Minibinder variants against GldH

The binder covers a surface made mostly of loops, where aromatic and aliphatic side chains lie among polar ones, on gliding motility lipoprotein GldH from a Flavobacteriales bacterium. Every structure, gain and loss described here is computed rather than measured.

Target: MKLSDGILIFVLVFISCDNNIVFDDYKTFENQTWSADSSVIFSYSVIDTTSQNQLVIKVRHTTNYMFQNLFLFVKTEKTDTLELLLANKEGEWLGNGIGDVREVELVYRKDKVFAKKEDFTFEIEQAMRYGQFEKIQHLNNIKAIGLSIQKQND

Starting 66-residue binder: MTDEEILKEFVEELKENPNPKLVIKIRKFLKDDEELRKRFVELLEEDEEAEQFAIVFTEEGFKYFQ

Folding the sequences together gives this model.
Amino acid sequence: MKLSDGILIFVLVFISCDNNIVFDDYKTFENQTWSADSSVIFSYSVIDTTSQNQLVIKVRHTTNYMFQNLFLFVKTEKTDTLELLLANKEGEWLGNGIGDVREVELVYRKDKVFAKKEDFTFEIEQAMRYGQFEKIQHLNNIKAIGLSIQKQND
Amino acid sequence: MTDEEILKEFVEELKENPNPKLVIKIRKFLKDDEELRKRFVELLEEDEEAEQFAIVFTEEGFKYFQ
């Protein structure tokens, strides 16, 4: 068996794993800095009104990010405050990656049915705060924030 | 090493490779010693490259980021 045959087998296995994603987008931040004034809006044009979906928030950060957490404001029909953990209590990264970048995924919503064929909007901003009142104006070492909408196979 | 020498070493470590493990290590050294914490914040603020890290070690940063 040629070495090239083994490589083809591995490629085919990897390709078969991603059929349920109906929306996947990222906002990349200049200089890896997420400004307190820079909310990100994702808009998904709904076609399937019967399937259940999950909404997954994705964060890409560098290994020089100084905090164990990332607070987020998420606005859909309602506004939610989320705490996303990027590192555990010992300071070990929870996200996937090799080198100086990690990606953390949070399942924000499950069993979501989009009842109408209309645009669904998802607005997100960093809510990291210094003390009791102000956002960190320039949150360093955040490369990107993303939304993935994935059809559930139940 | 004196406390002052240890704090200065932490400033250099933060400049070289900031990360949560280092922040946790430094916070454990500072404990609830208000004067030591204030001295460390002063050292960070005096260094142009390190002042960006001072927010994490202020009294409010201690309460809200760990």
């Amino acid at each position: 068996m040629k070495l090239s045959d083994g490589i083809l087998i591995f490629v085919l296995v990897f390709i078969s794993c991603d059929n349920n994603i109906v929306f996947d987008d990222y906002k990349t931040f200049e200089n890896q800095t997420w400004s307190a004034d820079s909310s990100v809006i994702f808009s998904y044009s709904v076609i399937d009104t019967t399937s259940q979906n999950q909404l997954v928030i994705k964060v890409r950060h560098t290994t020089n990010y100084m905090f164990q957490n990332l607070f987020l404001f998420v606005k859909t029909e309602k506004t939610d405050t989320l705490e996303l953990l990027l590192a555990n209590k010992e300071g070990e990264w929870l996200g996937n990656g090799i080198g100086d970048v990690r990606e953390v995924e949070l399942v924000y919503r499950k069993d979501k049915v989009f009842a109408k064929k209309e645009d669904f909007t998802f607005e997100i901003e960093q809510a990291m705060r210094y003390g009791q009142f102000e956002k960190i104006q320039h949150l360093n070492n955040i490369k990107a924030i993303g939304l993935s909408i994935q059809k559930q196979n139940d | 090493m004196t406390d002052e020498e240890i704090l200065k070493e932490f400033v250099e470590e933060l400049k070289e490779n900031p990360n949560p493990k280092l922040v946790i290590k430094i916070r454990k050294f500072l404990k609830d010693d208000e004067e030591l914490r204030k001295r460390f914040v002063e050292l960070l603020e005096e260094d142009e490259e390190a002042e960006q890290f001072a927010i994490v070690f202020t009294e409010e940063g201690f309460k809200y980021f760990q």

Each variant makes replacements in the baseline, the best binder so far.

1. Q: Is the variant with tryptophan in place of Pro20 and isoleucine in place of Val23 a weaker or stronger partner? A: Weaker, by prediction. These helix 2 residues originally meet target Trp93 and graze target Met66, respectively. Larger side chains may crowd the site, but the variant cannot be placed reliably.

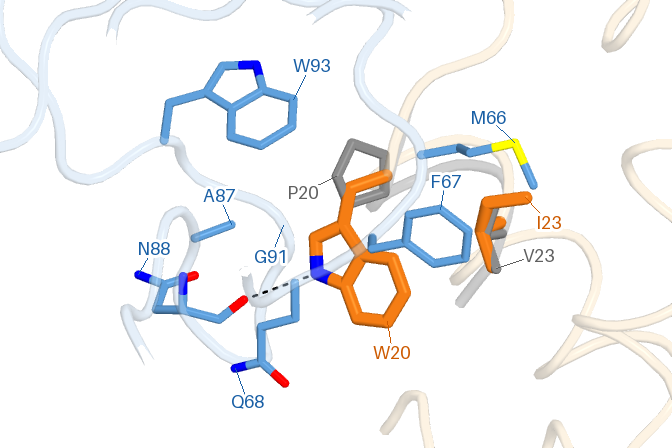
Replacements at binder positions 20 and 23 (old gray, new orange), near target Met66 and Trp93 (blue). Each close-up shows one of several predicted models, with close polar atoms joined by dashes; the description keeps to bonds found in a majority of the models.

2. Q: Does arginine in place of Pro18, with glutamate in place of Ile55, gain or lose affinity? A: It loses predicted affinity. Loop residue Pro18 rests on target Asn64 and Met66, and helix 4's Ile55 on target Tyr130 and Ile136. Charges may suit these largely nonpolar contacts poorly, though the new arrangement is uncertain.

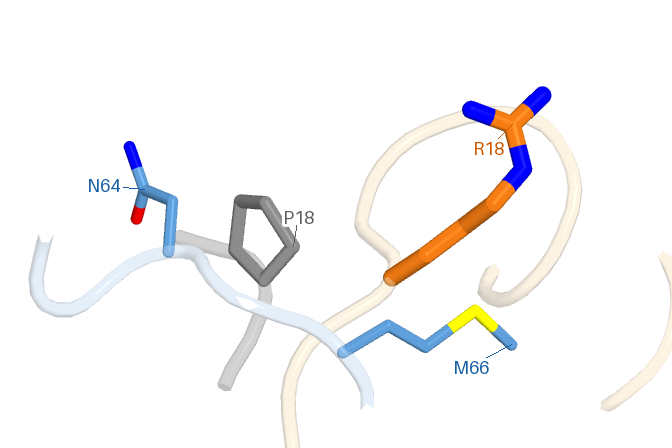
Arginine in place of Pro18, near target Asn64 and Met66.

3. Q: Where does isoleucine in place of Asn19, with tryptophan in place of Phe53, leave the binder? A: Behind the baseline in modelled binding. Loop residue Asn19 only brushes the target, while helix 4's Phe53 lies against target Met66. No dependable structure shows which replacement matters.

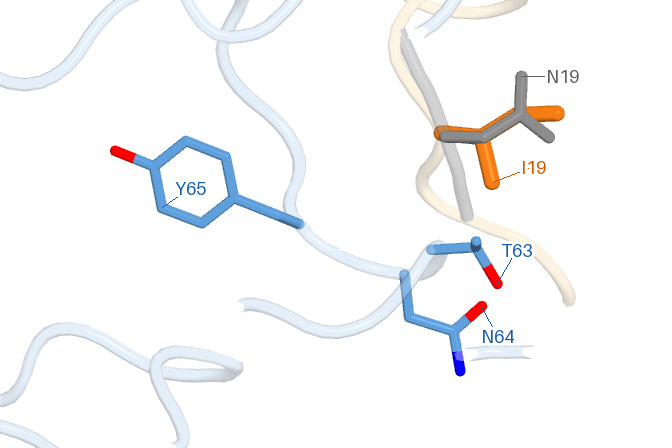
Isoleucine in place of Asn19, near target Thr63 and Tyr65.

4. Q: Does a variant with leucine in place of Asn17, asparagine in place of Ile24 and valine in place of Thr58 outperform the baseline? A: No, it is predicted to underperform. Binder loop residues Asn17 and Thr58 hydrogen-bond to target Asn64 and Tyr130, respectively, and helix 2's Ile24 meets target Glu90. The new geometry is unresolved, but leucine and valine side chains cannot hydrogen-bond, which may contribute.

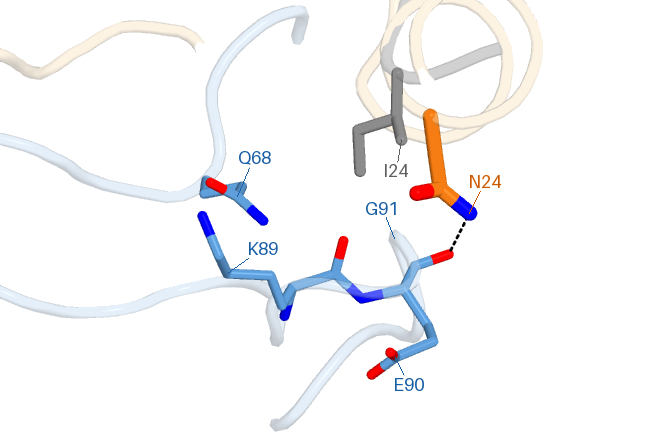
Asparagine in place of Ile24, near target Glu90.

5. Q: Would serine in place of Pro18, tyrosine in place of Ile55 and histidine in place of Glu60 hurt the binder's grip? A: Yes, weaker binding is expected. Binder Ile55 and helix 5's Glu60 both touch target Tyr130, so new rings might disturb that fit, while serine could loosen the proline's loop. The variant's own contacts are uncertain.

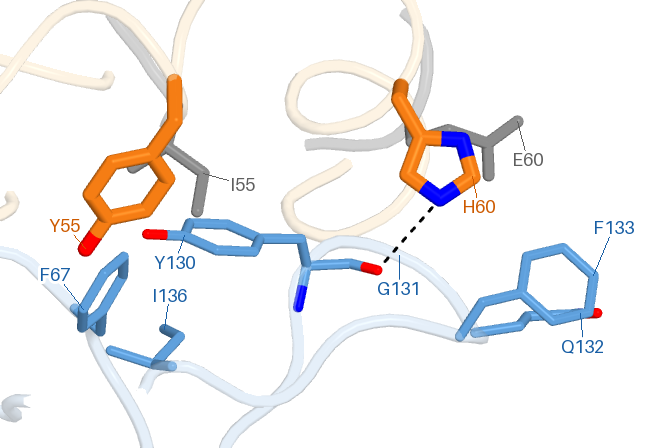
Replacements at binder positions 55 and 60, near target Tyr130 and Ile136.

6. Q: Does alanine in place of Pro18, with threonine in place of Val56, make a weaker or stronger partner? A: Weaker, the prediction suggests. Helix 4's Val56 sits against target Met66 and Phe67, where threonine's hydroxyl may be unwelcome. Losing the proline ring could also matter, and no clear binding arrangement emerges.

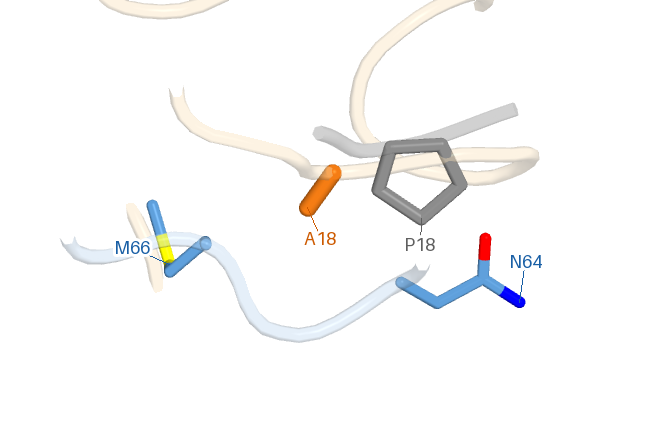
Alanine in place of Pro18, near target Asn64 and Met66.

7. Q: Is affinity gained or lost with serine in place of Pro20 and tyrosine in place of Phe65? A: Much predicted affinity is lost. Phe65, in the binder's terminal loop, nestles among target Phe67, Met128, Arg129, Tyr130 and Ile136. Both replacements bring hydroxyls to nonpolar contacts, a plausible cost, though the variant's placement is unreliable.

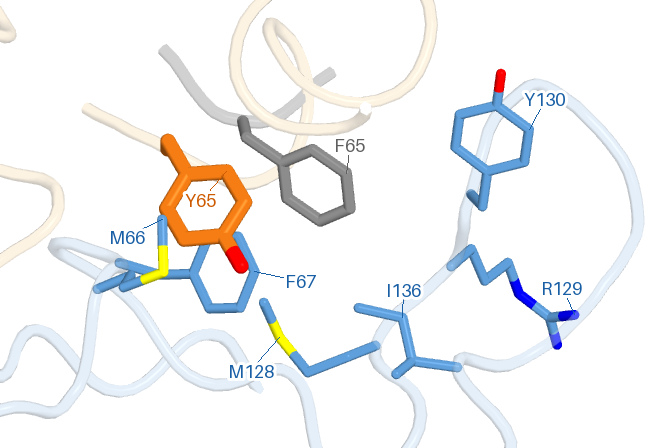
Tyrosine in place of Phe65, overlaid on the baseline's pose near target Phe67 and Tyr130.

8. Q: Where does the variant with methionine in place of Pro20 and aspartate in place of Ile24 stand? A: Behind the baseline in computed binding. Its contacts are unresolved, but aspartate could repel target Glu90, and flexible methionine may fit target Trp93 less neatly than proline.

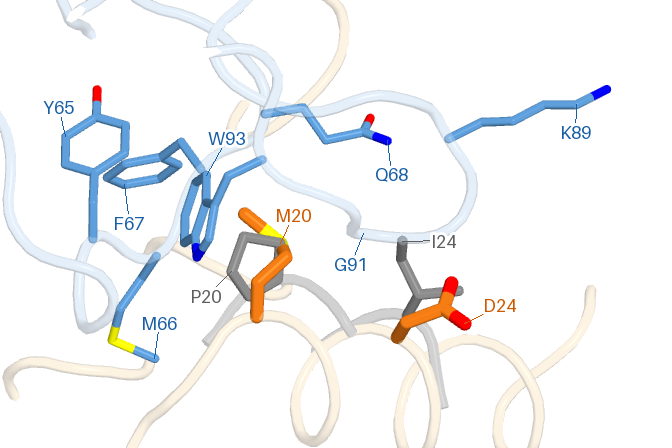
Replacements at binder positions 20 and 24, near target Lys89 and Trp93.

9. Q: Do glycine in place of Pro20, aspartate in place of Gly61 and methionine in place of Phe65 improve on the baseline? A: No, predicted binding falls. Two rings that contact the target give way to flexible residues, and helix 5 gains a charge near target Tyr130. Without a trustworthy structure, the cause stays open.

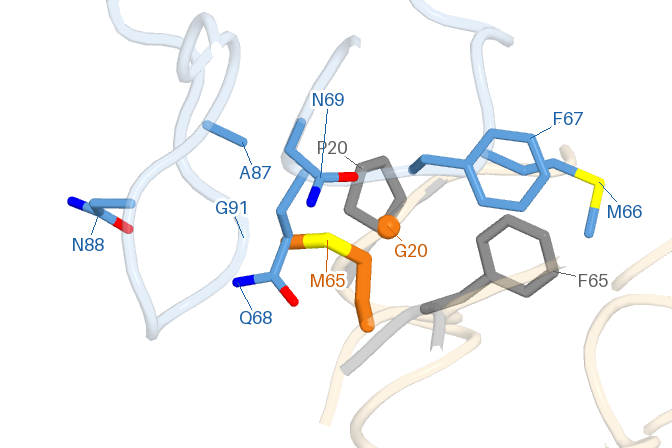
Replacements at binder positions 20 and 65, overlaid on the baseline's pose near target Phe67 and Gln68.

10. Q: Would histidine in place of Asn17, lysine in place of Glu45 and alanine in place of Val56 hurt the grip? A: No, it is predicted to improve greatly, and this becomes the baseline. Binder Ala56 keeps target Phe67 but leaves Met66. Binder Pro20 gains target Phe67, binder Val23 settles against target Met66, and binder Gln66 forms a backbone-to-backbone hydrogen bond with target Gln68. Meanwhile, positions 17 and 18 lose their hydrogen bonds to target Asn64, and positions 55 and 58 their packing against target Tyr130. Position 45, in helix 3, makes no steady contact. The smaller alanine may let the binder reseat, but no replacement is tested alone.

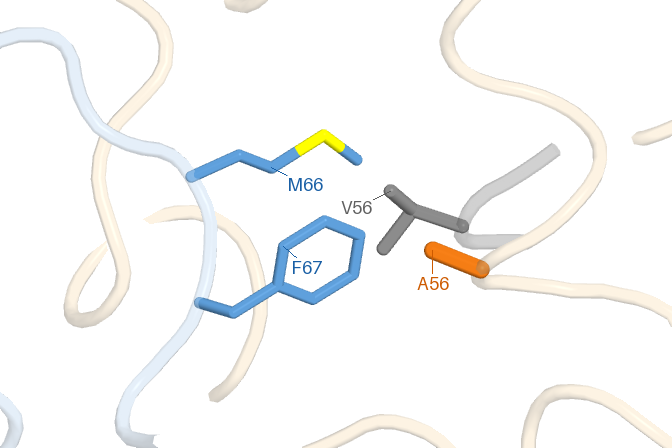
Alanine in place of Val56, near target Met66 and Phe67.

11. Q: Is the variant with leucine in place of Pro20 and asparagine in place of Tyr64 a weaker or stronger partner? A: Far weaker, by prediction. Leucine misses proline's contacts with target Gln68 and Ala87. Position 64, in helix 5, trades packing against target Tyr130 for a backbone hydrogen bond to target Asn69. The backbone bond to target Gln68 also disappears, suggesting a disturbed fit.

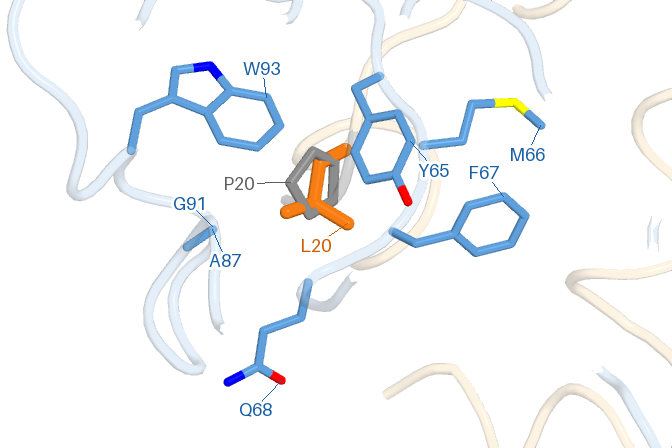
Leucine in place of Pro20, near target Gln68, Ala87 and Trp93.

12. Q: Does asparagine in place of Gln52, with leucine in place of Ala56, gain or lose affinity? A: Computed affinity drops sharply. Helix 4's Gln52 hydrogen-bonds to Asn140 on a target strand. Asparagine may fall short of it, and leucine may crowd target Phe67, though the modelled complex is too uncertain to tell.

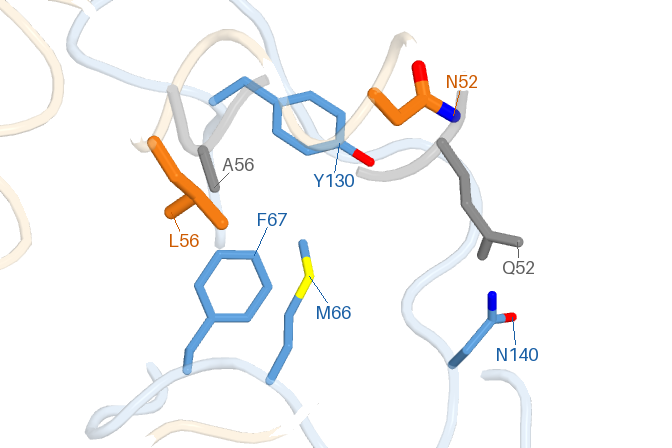
Replacements at binder positions 52 and 56, near target Phe67 and Asn140.

13. Q: Where do aspartate in place of Glu4 and leucine in place of Phe65 leave the binder? A: Ahead in predicted binding, so both join the baseline. Position 4, in helix 1, has no lasting target contact. Leucine keeps target Phe67, Arg129 and Tyr130 but releases Met128 and Ile136. Binder Ile55 regains target Tyr130 and binder Tyr64 adds target Gly131 and Gln132, while positions 21, 56 and 60 lose contacts. Leucine perhaps gives its neighbours room to settle, although its effect is not isolated.

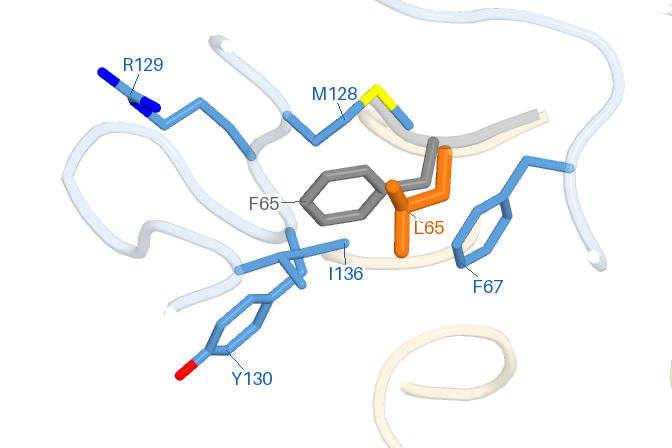
Leucine in place of Phe65, near target Phe67, Arg129 and Tyr130.

14. Q: Does valine in place of Pro20, with isoleucine in place of Leu65, outperform the baseline? A: No, modelled binding is far poorer. Valine keeps most of proline's contacts and adds a backbone hydrogen bond with target Tyr65. Isoleucine, however, retains only target Phe67, and binder Gln52 loses its bond to target Asn140. Branching next to the backbone may be an awkward shape at position 65.

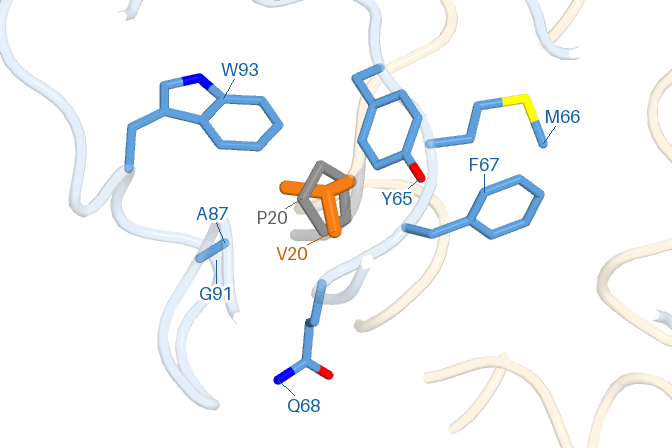
Valine in place of Pro20, near target Tyr65 and Trp93.

15. Q: Would leucine in place of Gln52 and phenylalanine in place of Glu60 hurt the grip? A: Yes, severely, according to the prediction. Leucine cannot keep the hydrogen bond to target Asn140, and binder Tyr64 loses target Gln132. Phenylalanine's packing against target Gly131 apparently fails to compensate.

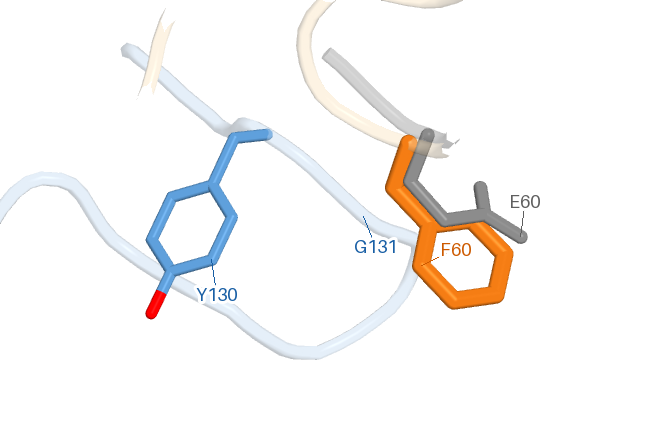
Phenylalanine in place of Glu60, near target Tyr130 and Gly131.

16. Q: Do leucine in place of Lys21, tryptophan in place of Tyr64 and alanine in place of Leu65 make a weaker or stronger partner? A: A much weaker one is expected. Helix 2's Lys21 only skims the target, whereas binder Tyr64 and Leu65 both press against target Tyr130. Tryptophan may be too bulky and alanine too small, but their contacts cannot be established.

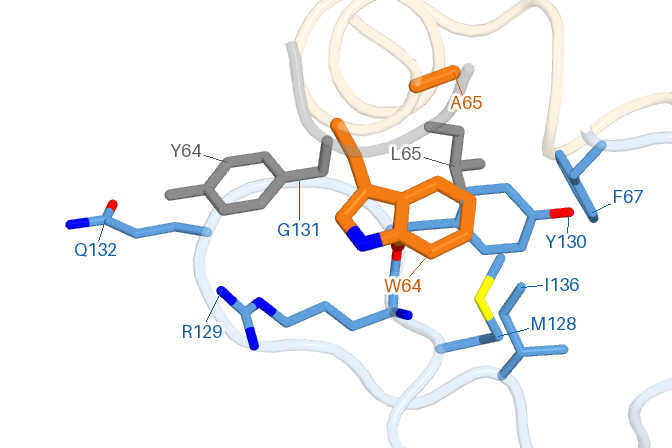
Replacements at binder positions 64 and 65, near target Phe67, Tyr130 and Gln132.

The best design is variant 13, carrying Asp4, His17, Lys45, Ala56 and Leu65, with predicted binding far better than the start's and a confidently modelled interface.

Final sequence: MTDDEILKEFVEELKEHPNPKLVIKIRKFLKDDEELRKRFVELLKEDEEAEQFAIAFTEEGFKYLQ

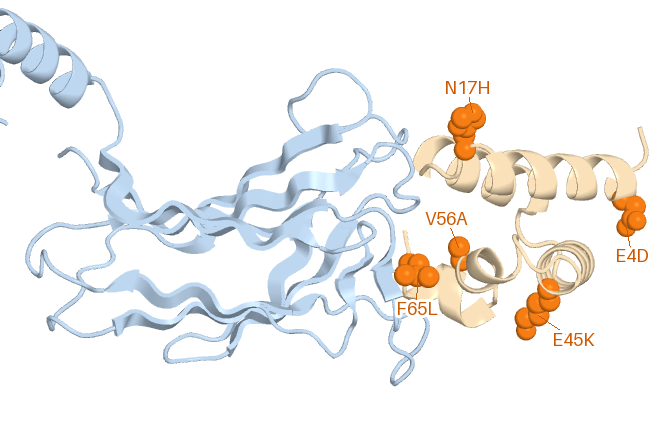
The final complex, with the target pale blue, the binder pale orange and side chains that differ from the start as orange spheres.

The predictions favor compact nonpolar side chains around target Met66, Phe67 and Trp93. Binder Pro20 touches all three, supported by Val23 and Phe53 against the methionine. Nearby, binder Pro18 and Ile24 rest on target Asn64 and Glu90. Around target Tyr130, the favored binder residues are aliphatic Ile55 and Leu65 and aromatic Tyr64. Hydrogen bonds come from a glutamine at position 52, reaching target Asn140, and from the backbone at position 66, pairing with target Gln68.

Because replacements always come in groups, the cautions are inferences. The predictions favor keeping both prolines and Gln52, leaving position 56 small and nonpolar, and avoiding charges at positions 24 and 55. They also discourage treating similar residues as interchangeable, even leucine and isoleucine at position 65.